Interviewer: How does an antibody grip a site where exposed aromatic helix residues sit among charged and hydroxyl side chains, beside a short loop? The target is an HTH hxlR-type domain-containing protein from Pseudomonadota.

Target: MSTPSPEAVQFAKSAINEAMDILQRRWTLRLLWELKGATLTFRALQAQCGEVSPSVLNQRLAELREAGLVERGEGGYALTSMGVELTTAFSPLTAWAVRWKQSREA

Starting Fv: VH: EVQLVESGGGLVQPGGSLRLSCAASGFTSDYSFFHWVRQAPGKGLEWVASIRPGNGNTYYADSVKGRFTISADTSKNTAYLQMNSLRAEDTAVYYCARDYDLGFLSFNFALAYWGQGTLVTVSS VL: DIQMTQSPSSLSASVGDRVTITCRASQDIYNFLAWYQQKPGKAPKLLIYSAEYLQSGVPSRFSGSRSGTDFTLTISSLQPEDFATYYCQQNGLYPRTLTFGQGTKVEIK

Co-folded model of the target and the binder:
């Protein structure tokens, strides 16, 4: 009843691994940040990210679109609702990181 | 130490113009916006405009669109608010504020840094 | 545009009281909500970011919570320095805009 099935456990493990694979790629977190609260063209994203090559930027955007975190519409790229939810998931991590650094320097 | 210093406030007649400046020191960031927030006497806080330095992306409250222009000079770490066609209801203390600079892993846009404010009075 | 409805507009309380202020968003703003304290003649001071996390240097008697589009600021035991006006603010949602609630004045009884 409250105990998850083996299939539910494997699904969750696969989902977490997939998310981590996407998030660890260079530029991915930067793109999520640049797109929070914005709709940006490819050229605008490239300019805001600075030294990213067009081919890497295109690849990262394709990965994020395939993952359902970014969409292409009128005016350019934007976060989906699921993409916005992902950005909220970093709040506890950033709060923890500040406390962790304070504890080391105190 | 982070400091934000507003200047350029004063008395102006309706229909006039004024340019506010916000000089930032102790702080530069690709991830932090300049914001203008105003407060009419005895009233609450009202967001006016925001700009991301560097790329020039700007955002305005409906109450000021078409009349106010926000800009930034990254070499001077300074933002500006050009206010045209001023009305009595624009009378307020104008604060400069900046959001938290934790880099691109932080999606927090809360206004962590505030200046002292500069008073704009629009009256005949 | 996103509207933030804050209640109450004012309240009177005594030192030691538990104070609760609420703020409701007109649409889902996720956790992109901040709380500020402002004393007369001073700039606002950030208390809470991302709905529930205390800004550095803010006393632990302050806390924030979220239930859907309803947000709450709680002061567990009011202190003399807590008499001020409090504002909620949504921040950074698409299109990027920032909206404040109308404020709650907390007065000494």

Designer: It must cover the nonpolar surface while giving buried polar groups partners. All structures and binding outcomes here are computed, not measured. HC and LC mark the antibody's heavy and light chains, each numbered sequentially.

Interviewer: What does the candidate HC L105Q/LC Y30L do?

Designer: HC Leu105 rests against target Leu29 and Phe90, LC Tyr30 against target Val84 and Thr88. Predicted binding is sharply reduced, so we keep the starting design. No reliable pose emerges. A polar glutamine may suit that greasy patch poorly, but either substitution could be responsible.

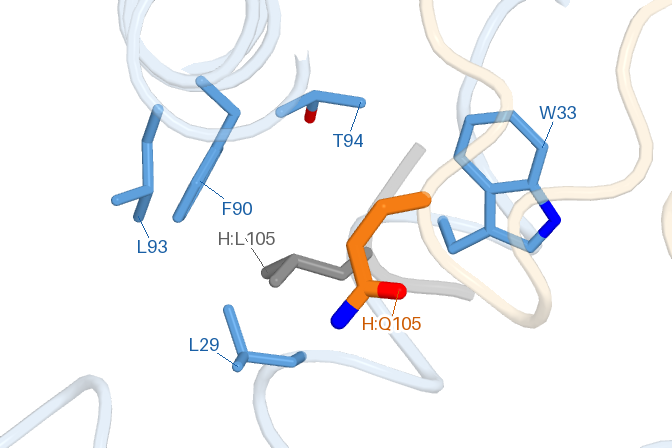
HC L105Q near target Leu29, Trp33 and Phe90, with the old side chain gray, the new orange and target residues blue. The close-ups each come from a single predicted structure, whose polar contacts are dashed; some don't hold up in repeat predictions, and the text doesn't count them.

Interviewer: And LC F32Y?

Designer: LC Phe32 lies against target Lys36, Val84 and Thr88. The substitution is predicted to stabilize the complex, giving the best design so far. Tyrosine retains the Lys36 and Thr88 contacts and hydrogen-bonds to target Thr87, so the added hydroxyl probably explains the gain.

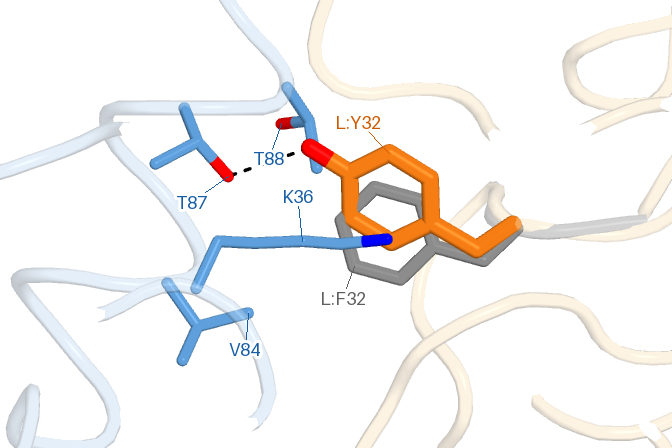
LC F32Y with target Lys36, Val84, Thr87 and Thr88.

Interviewer: What about LC L93H/P95F?

Designer: Both original residues graze target Gly37, and LC Leu93 also brushes Lys36 and Val84. Computed binding goes down steeply, and the pair is dropped. Histidine makes no lasting contact, phenylalanine only skims Gly37, and LC Asn91, Gly92 and Arg96 lose hydrogen bonds to target Lys36. The rings may distort this CDR-L3 loop.

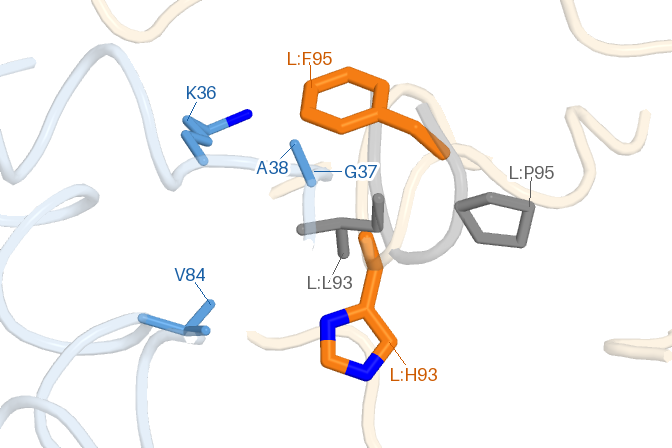
LC L93H/P95F with target Lys36, Gly37, Ala38 and Val84.

Interviewer: How does LC N91D/L93V fare?

Designer: LC Asn91 has a backbone hydrogen bond with target Lys36, while LC Leu93 sits at the fringe. This pair is expected to help and is carried forward. Aspartate preserves the bond, valine stays peripheral, and LC Tyr94 leaves target Gly37. Negative charge near the lysine is plausibly useful, though the two effects cannot be separated.

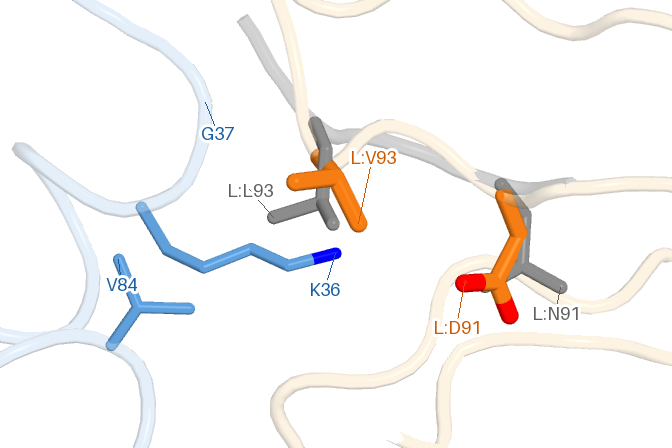
LC N91D/L93V with target Lys36, Gly37 and Val84.

Interviewer: What happens with HC Y31K/LC Y53E?

Designer: HC Tyr31 hydrogen-bonds to target Arg30 and leans on it and Trp33. LC Tyr53 covers target Ser91, Pro92 and Ala95. Predicted binding is reduced, so both tyrosines stay. Lysine keeps only Trp33, and glutamate just reaches Ala95. Lost ring contacts, and perhaps repulsion between lysine and Arg30, could explain it.

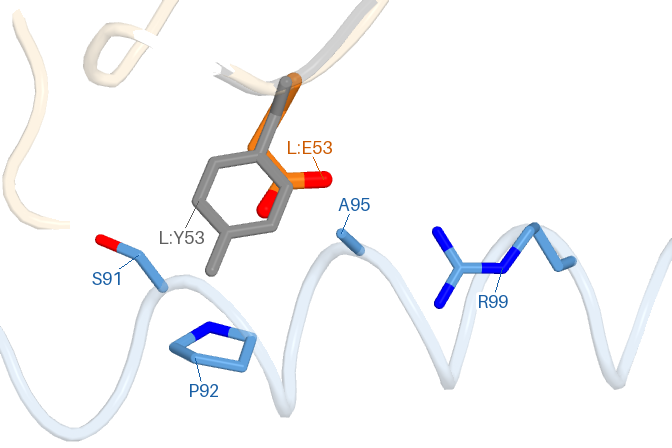
LC Y53E with target Ser91, Pro92, Ala95 and Arg99.

Interviewer: And LC P95S/L98Y?

Designer: LC Pro95 skims target Gly37, and LC Leu98 makes no persistent contact. Computed binding goes up, making this the best design so far. Neither new side chain adds contacts, but LC Val93 gains a main-chain hydrogen bond with Gly37, while a few contacts elsewhere lapse. The loop may settle differently.

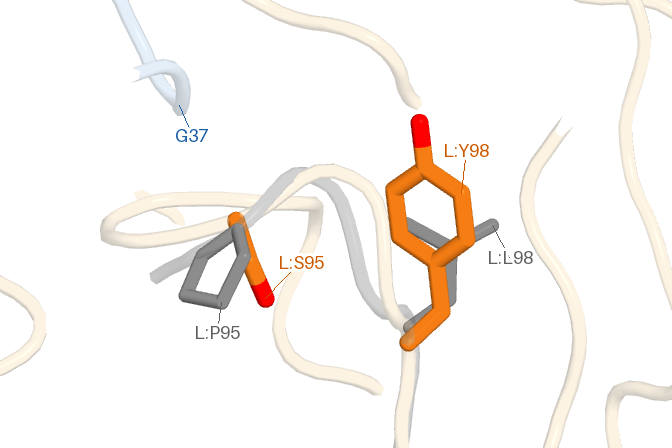
LC P95S/L98Y with target Gly37.

Interviewer: What does reverting with LC S95P show?

Designer: LC Ser95 only grazes target Gly37. Restoring proline is predicted to destabilize the complex, so serine stays. Proline grazes Gly37 too, and the HC even gains contacts, so contacts do not explain this. Serine itself appears to contribute, perhaps by freeing the backbone.

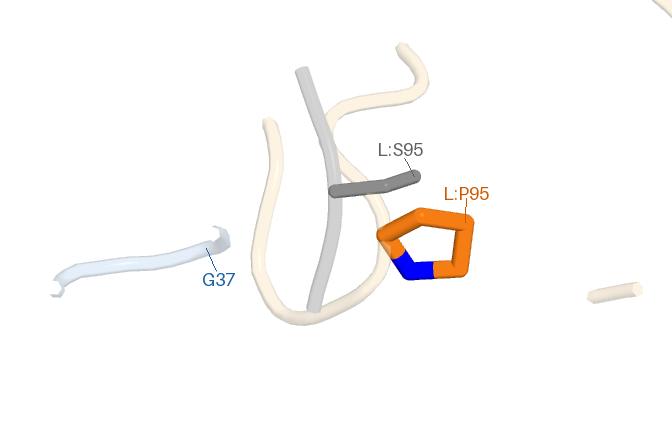
LC S95P with target Gly37.

Interviewer: What about HC F109R/LC R96K?

Designer: HC Phe109 lies against target Trp33 and Lys36, and LC Arg96 hydrogen-bonds to the backbone of Lys36 and Gly37. Predicted binding is improved, and both substitutions are kept. Lysine preserves those bonds, the new arginine hardly reaches Trp33, and HC Arg52 regains contact with that tryptophan. These shifts offer no clear explanation.

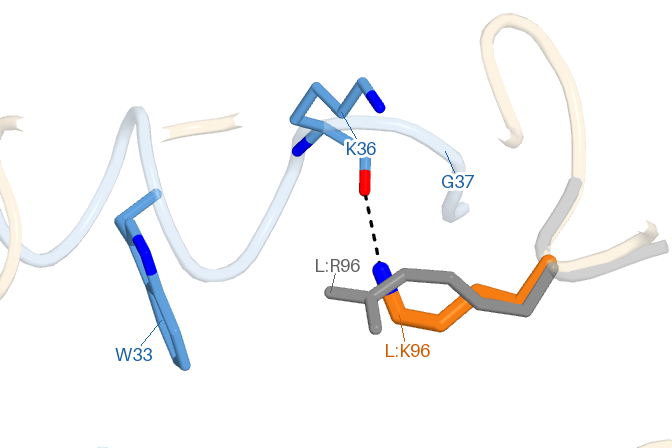
LC R96K with target Trp33, Lys36 and Gly37.

Interviewer: And LC N31H?

Designer: LC Asn31 touches target Thr88 and hydrogen-bonds to Ser91. Predicted binding is essentially unchanged, so asparagine remains. Histidine keeps both interactions and adds a bond to the Thr88 backbone, which may merely replace one with water.

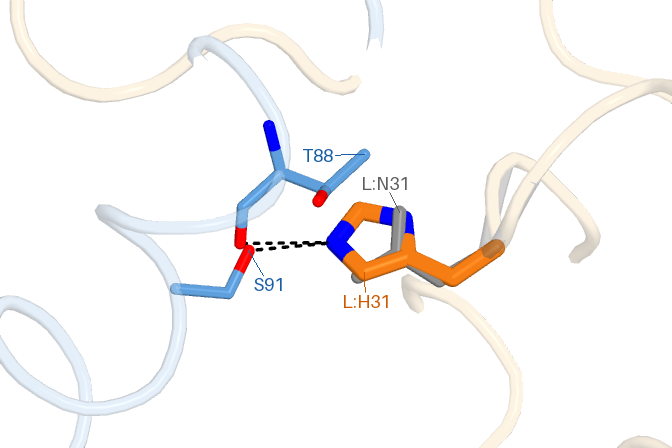
LC N31H with target Thr88 and Ser91.

Interviewer: How about HC G103M/LC Y30S?

Designer: HC Gly103 brushes target Trp33, and LC Tyr30 now lies over target Val84 and Glu85. The pair is expected to hurt badly and is discarded. Methionine adds no real contact, serine scarcely reaches the helix, and hydrogen bonds to target Gln48 and Ser91 vanish, although one forms to Thr88. Losing either the ring or glycine's flexibility could be responsible.

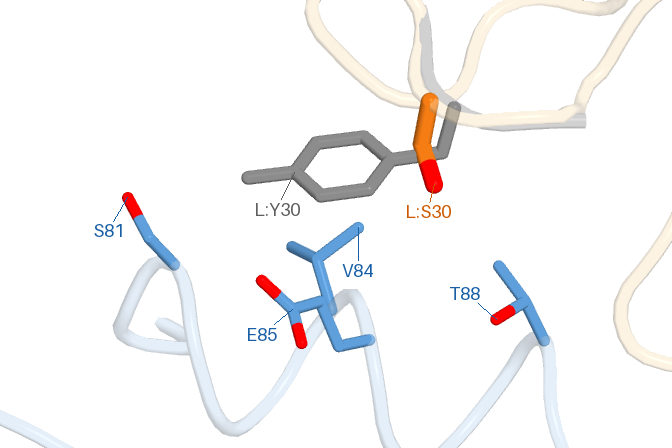
LC Y30S with target Ser81, Val84, Glu85 and Thr88.

Interviewer: What does LC Y32E do?

Designer: LC Tyr32 contacts target Lys36 and Thr88 and bonds to Thr87. Computed binding goes down sharply, so tyrosine stays. Glutamate forms a salt bridge with Lys36, but the Thr87 bond goes, as does the backbone bond between LC Asp91 and Lys36. An ion pair apparently cannot replace the ring here.

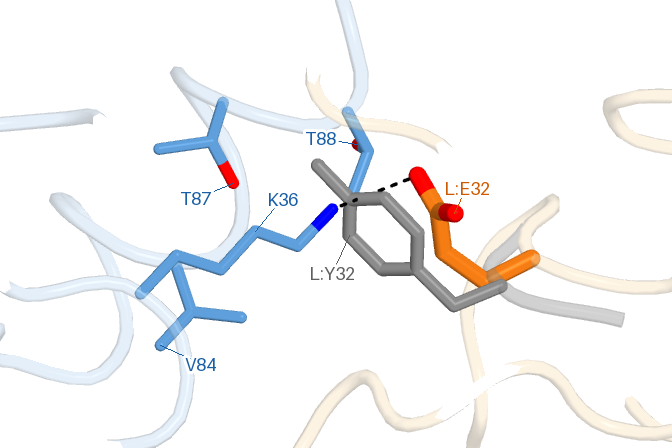
LC Y32E with target Lys36, Val84, Thr87 and Thr88.

Interviewer: And HC R109D/LC G92E?

Designer: HC Arg109 grazes target Trp33, and LC Gly92 has a backbone hydrogen bond with target Lys36. This candidate is predicted to destabilize the complex and is set aside. Aspartate has no stable target contact. Glutamate keeps the bond and adds a salt bridge to Lys36, while LC Asp91 loses its backbone bond there.

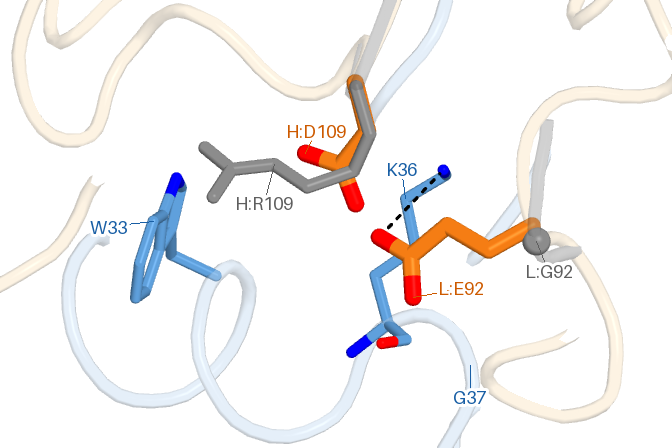
HC R109D/LC G92E with target Trp33, Lys36 and Gly37.

Interviewer: What about LC G92E alone?

Designer: From the same glycine contact, predicted binding is about unchanged, and glycine is retained. Glutamate bridges to target Lys36, but LC Asp91 loses its backbone bond and the salt bridge it has in the best design so far. One acid seemingly displaces another. That points to HC R109D as the previous candidate's liability, perhaps through its negative charge.

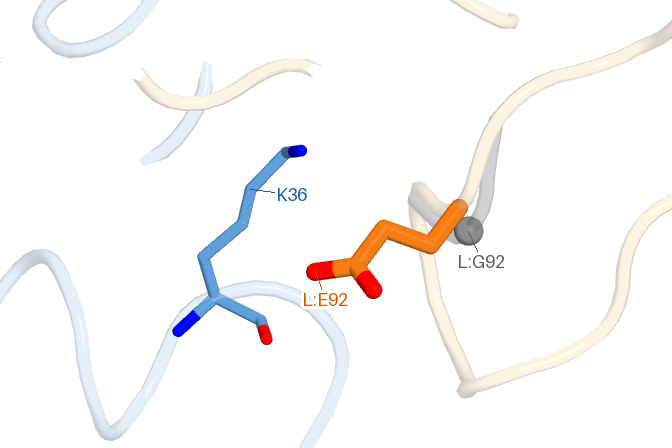
LC G92E with target Lys36.

Interviewer: How does HC F107R/LC D91E fare?

Designer: HC Phe107 nestles among target Leu32, Trp33, Lys36, Thr87 and Phe90, while LC Asp91 holds Lys36. Predicted binding is greatly reduced, so neither substitution is adopted. The pose shifts: arginine only brushes target Val98, glutamate disengages, and HC contacts with Arg30 are lost. Charge probably suits this largely nonpolar pocket poorly, though the longer acid may contribute.

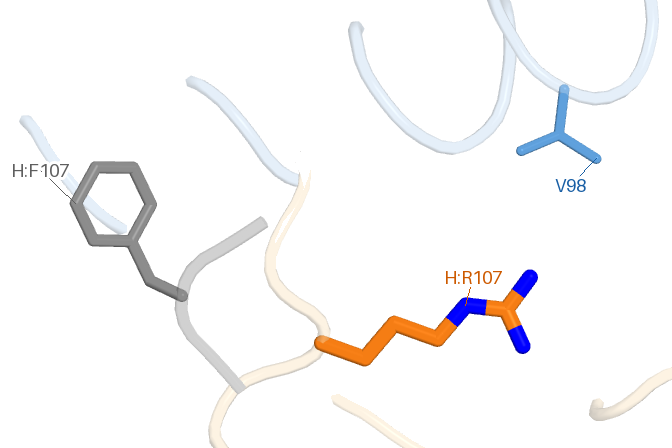
HC F107R with target Val98, the old binder overlaid on the new pose.

Interviewer: And HC F107L/LC Y32T?

Designer: HC Phe107 fills that pocket, and LC Tyr32 bonds to target Thr87 beside it. The pair is expected to hurt severely, and both rings stay. No dependable pose is found. Smaller side chains may leave gaps, but the blame cannot be divided.

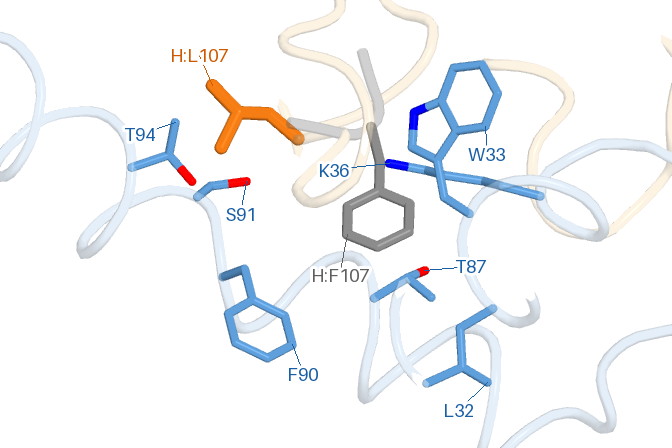
HC F107L with target Leu32, Trp33, Lys36, Thr87 and Phe90.

Interviewer: What about LC S50D/S95T?

Designer: LC Ser50 lightly touches target Ser91, as LC Ser95 does target Gly37. Computed binding holds about level, so both serines remain. Aspartate contacts and hydrogen-bonds to Ser91, while threonine still skims Gly37. The new bond may only repay the cost of shedding water.

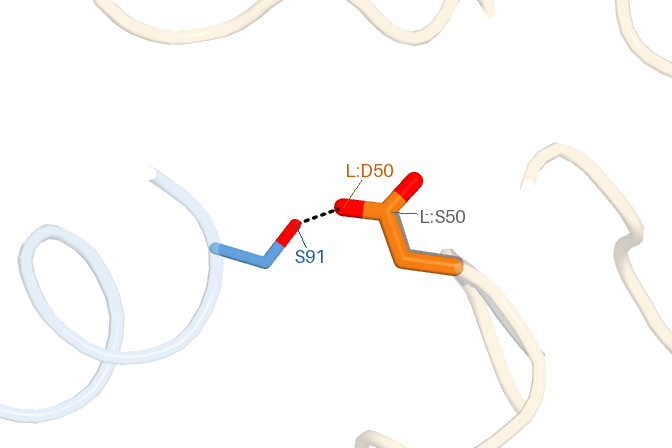
LC S50D with target Ser91.

Interviewer: Which design is best overall?

Designer: The one carrying HC F109R and LC F32Y/N91D/L93V/P95S/R96K/L98Y. Its predicted binding is greatly improved over the start, with a confidently modelled interface.

Final Fv: VH: EVQLVESGGGLVQPGGSLRLSCAASGFTSDYSFFHWVRQAPGKGLEWVASIRPGNGNTYYADSVKGRFTISADTSKNTAYLQMNSLRAEDTAVYYCARDYDLGFLSFNRALAYWGQGTLVTVSS VL: DIQMTQSPSSLSASVGDRVTITCRASQDIYNYLAWYQQKPGKAPKLLIYSAEYLQSGVPSRFSGSRSGTDFTLTISSLQPEDFATYYCQQDGVYSKTYTFGQGTKVEIK

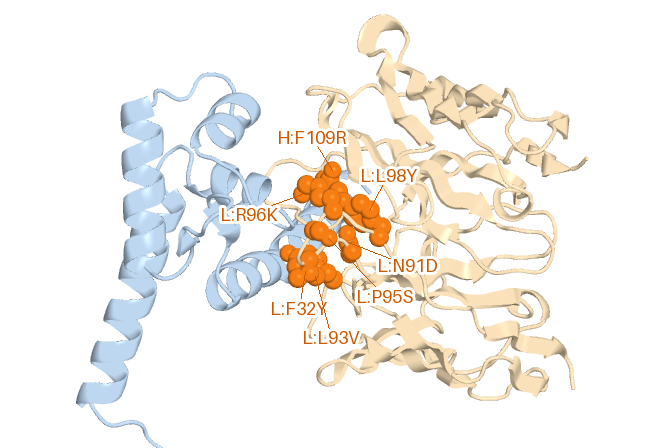
The final complex, target pale blue and binder pale orange, with side chains that differ from the start as orange spheres.

Interviewer: So what does this target want?

Designer: The predictions favor a nonpolar CDR-H3 core, with HC Phe104, Leu105 and Phe107 covering the surface around target Leu29, Trp33 and Phe90. Tyrosines flank it: HC Tyr31 at target Arg30, LC Tyr30 and Tyr53 along the opposite helix, and LC Tyr32 bonding to target Thr87. That last tyrosine has the most direct support, since the other rings are changed only in pairs or not at all.

For target Lys36 and Gly37, they favor CDR-L3 backbone hydrogen bonds, one acid at LC Asp91, and serine over proline at LC position 95. They disfavor shrinking or charging the contact rings, crowding CDR-L3 with histidine and phenylalanine together, and probably an acid at HC position 109. Extra polar bonds at the rim bring no predicted gain in these candidates.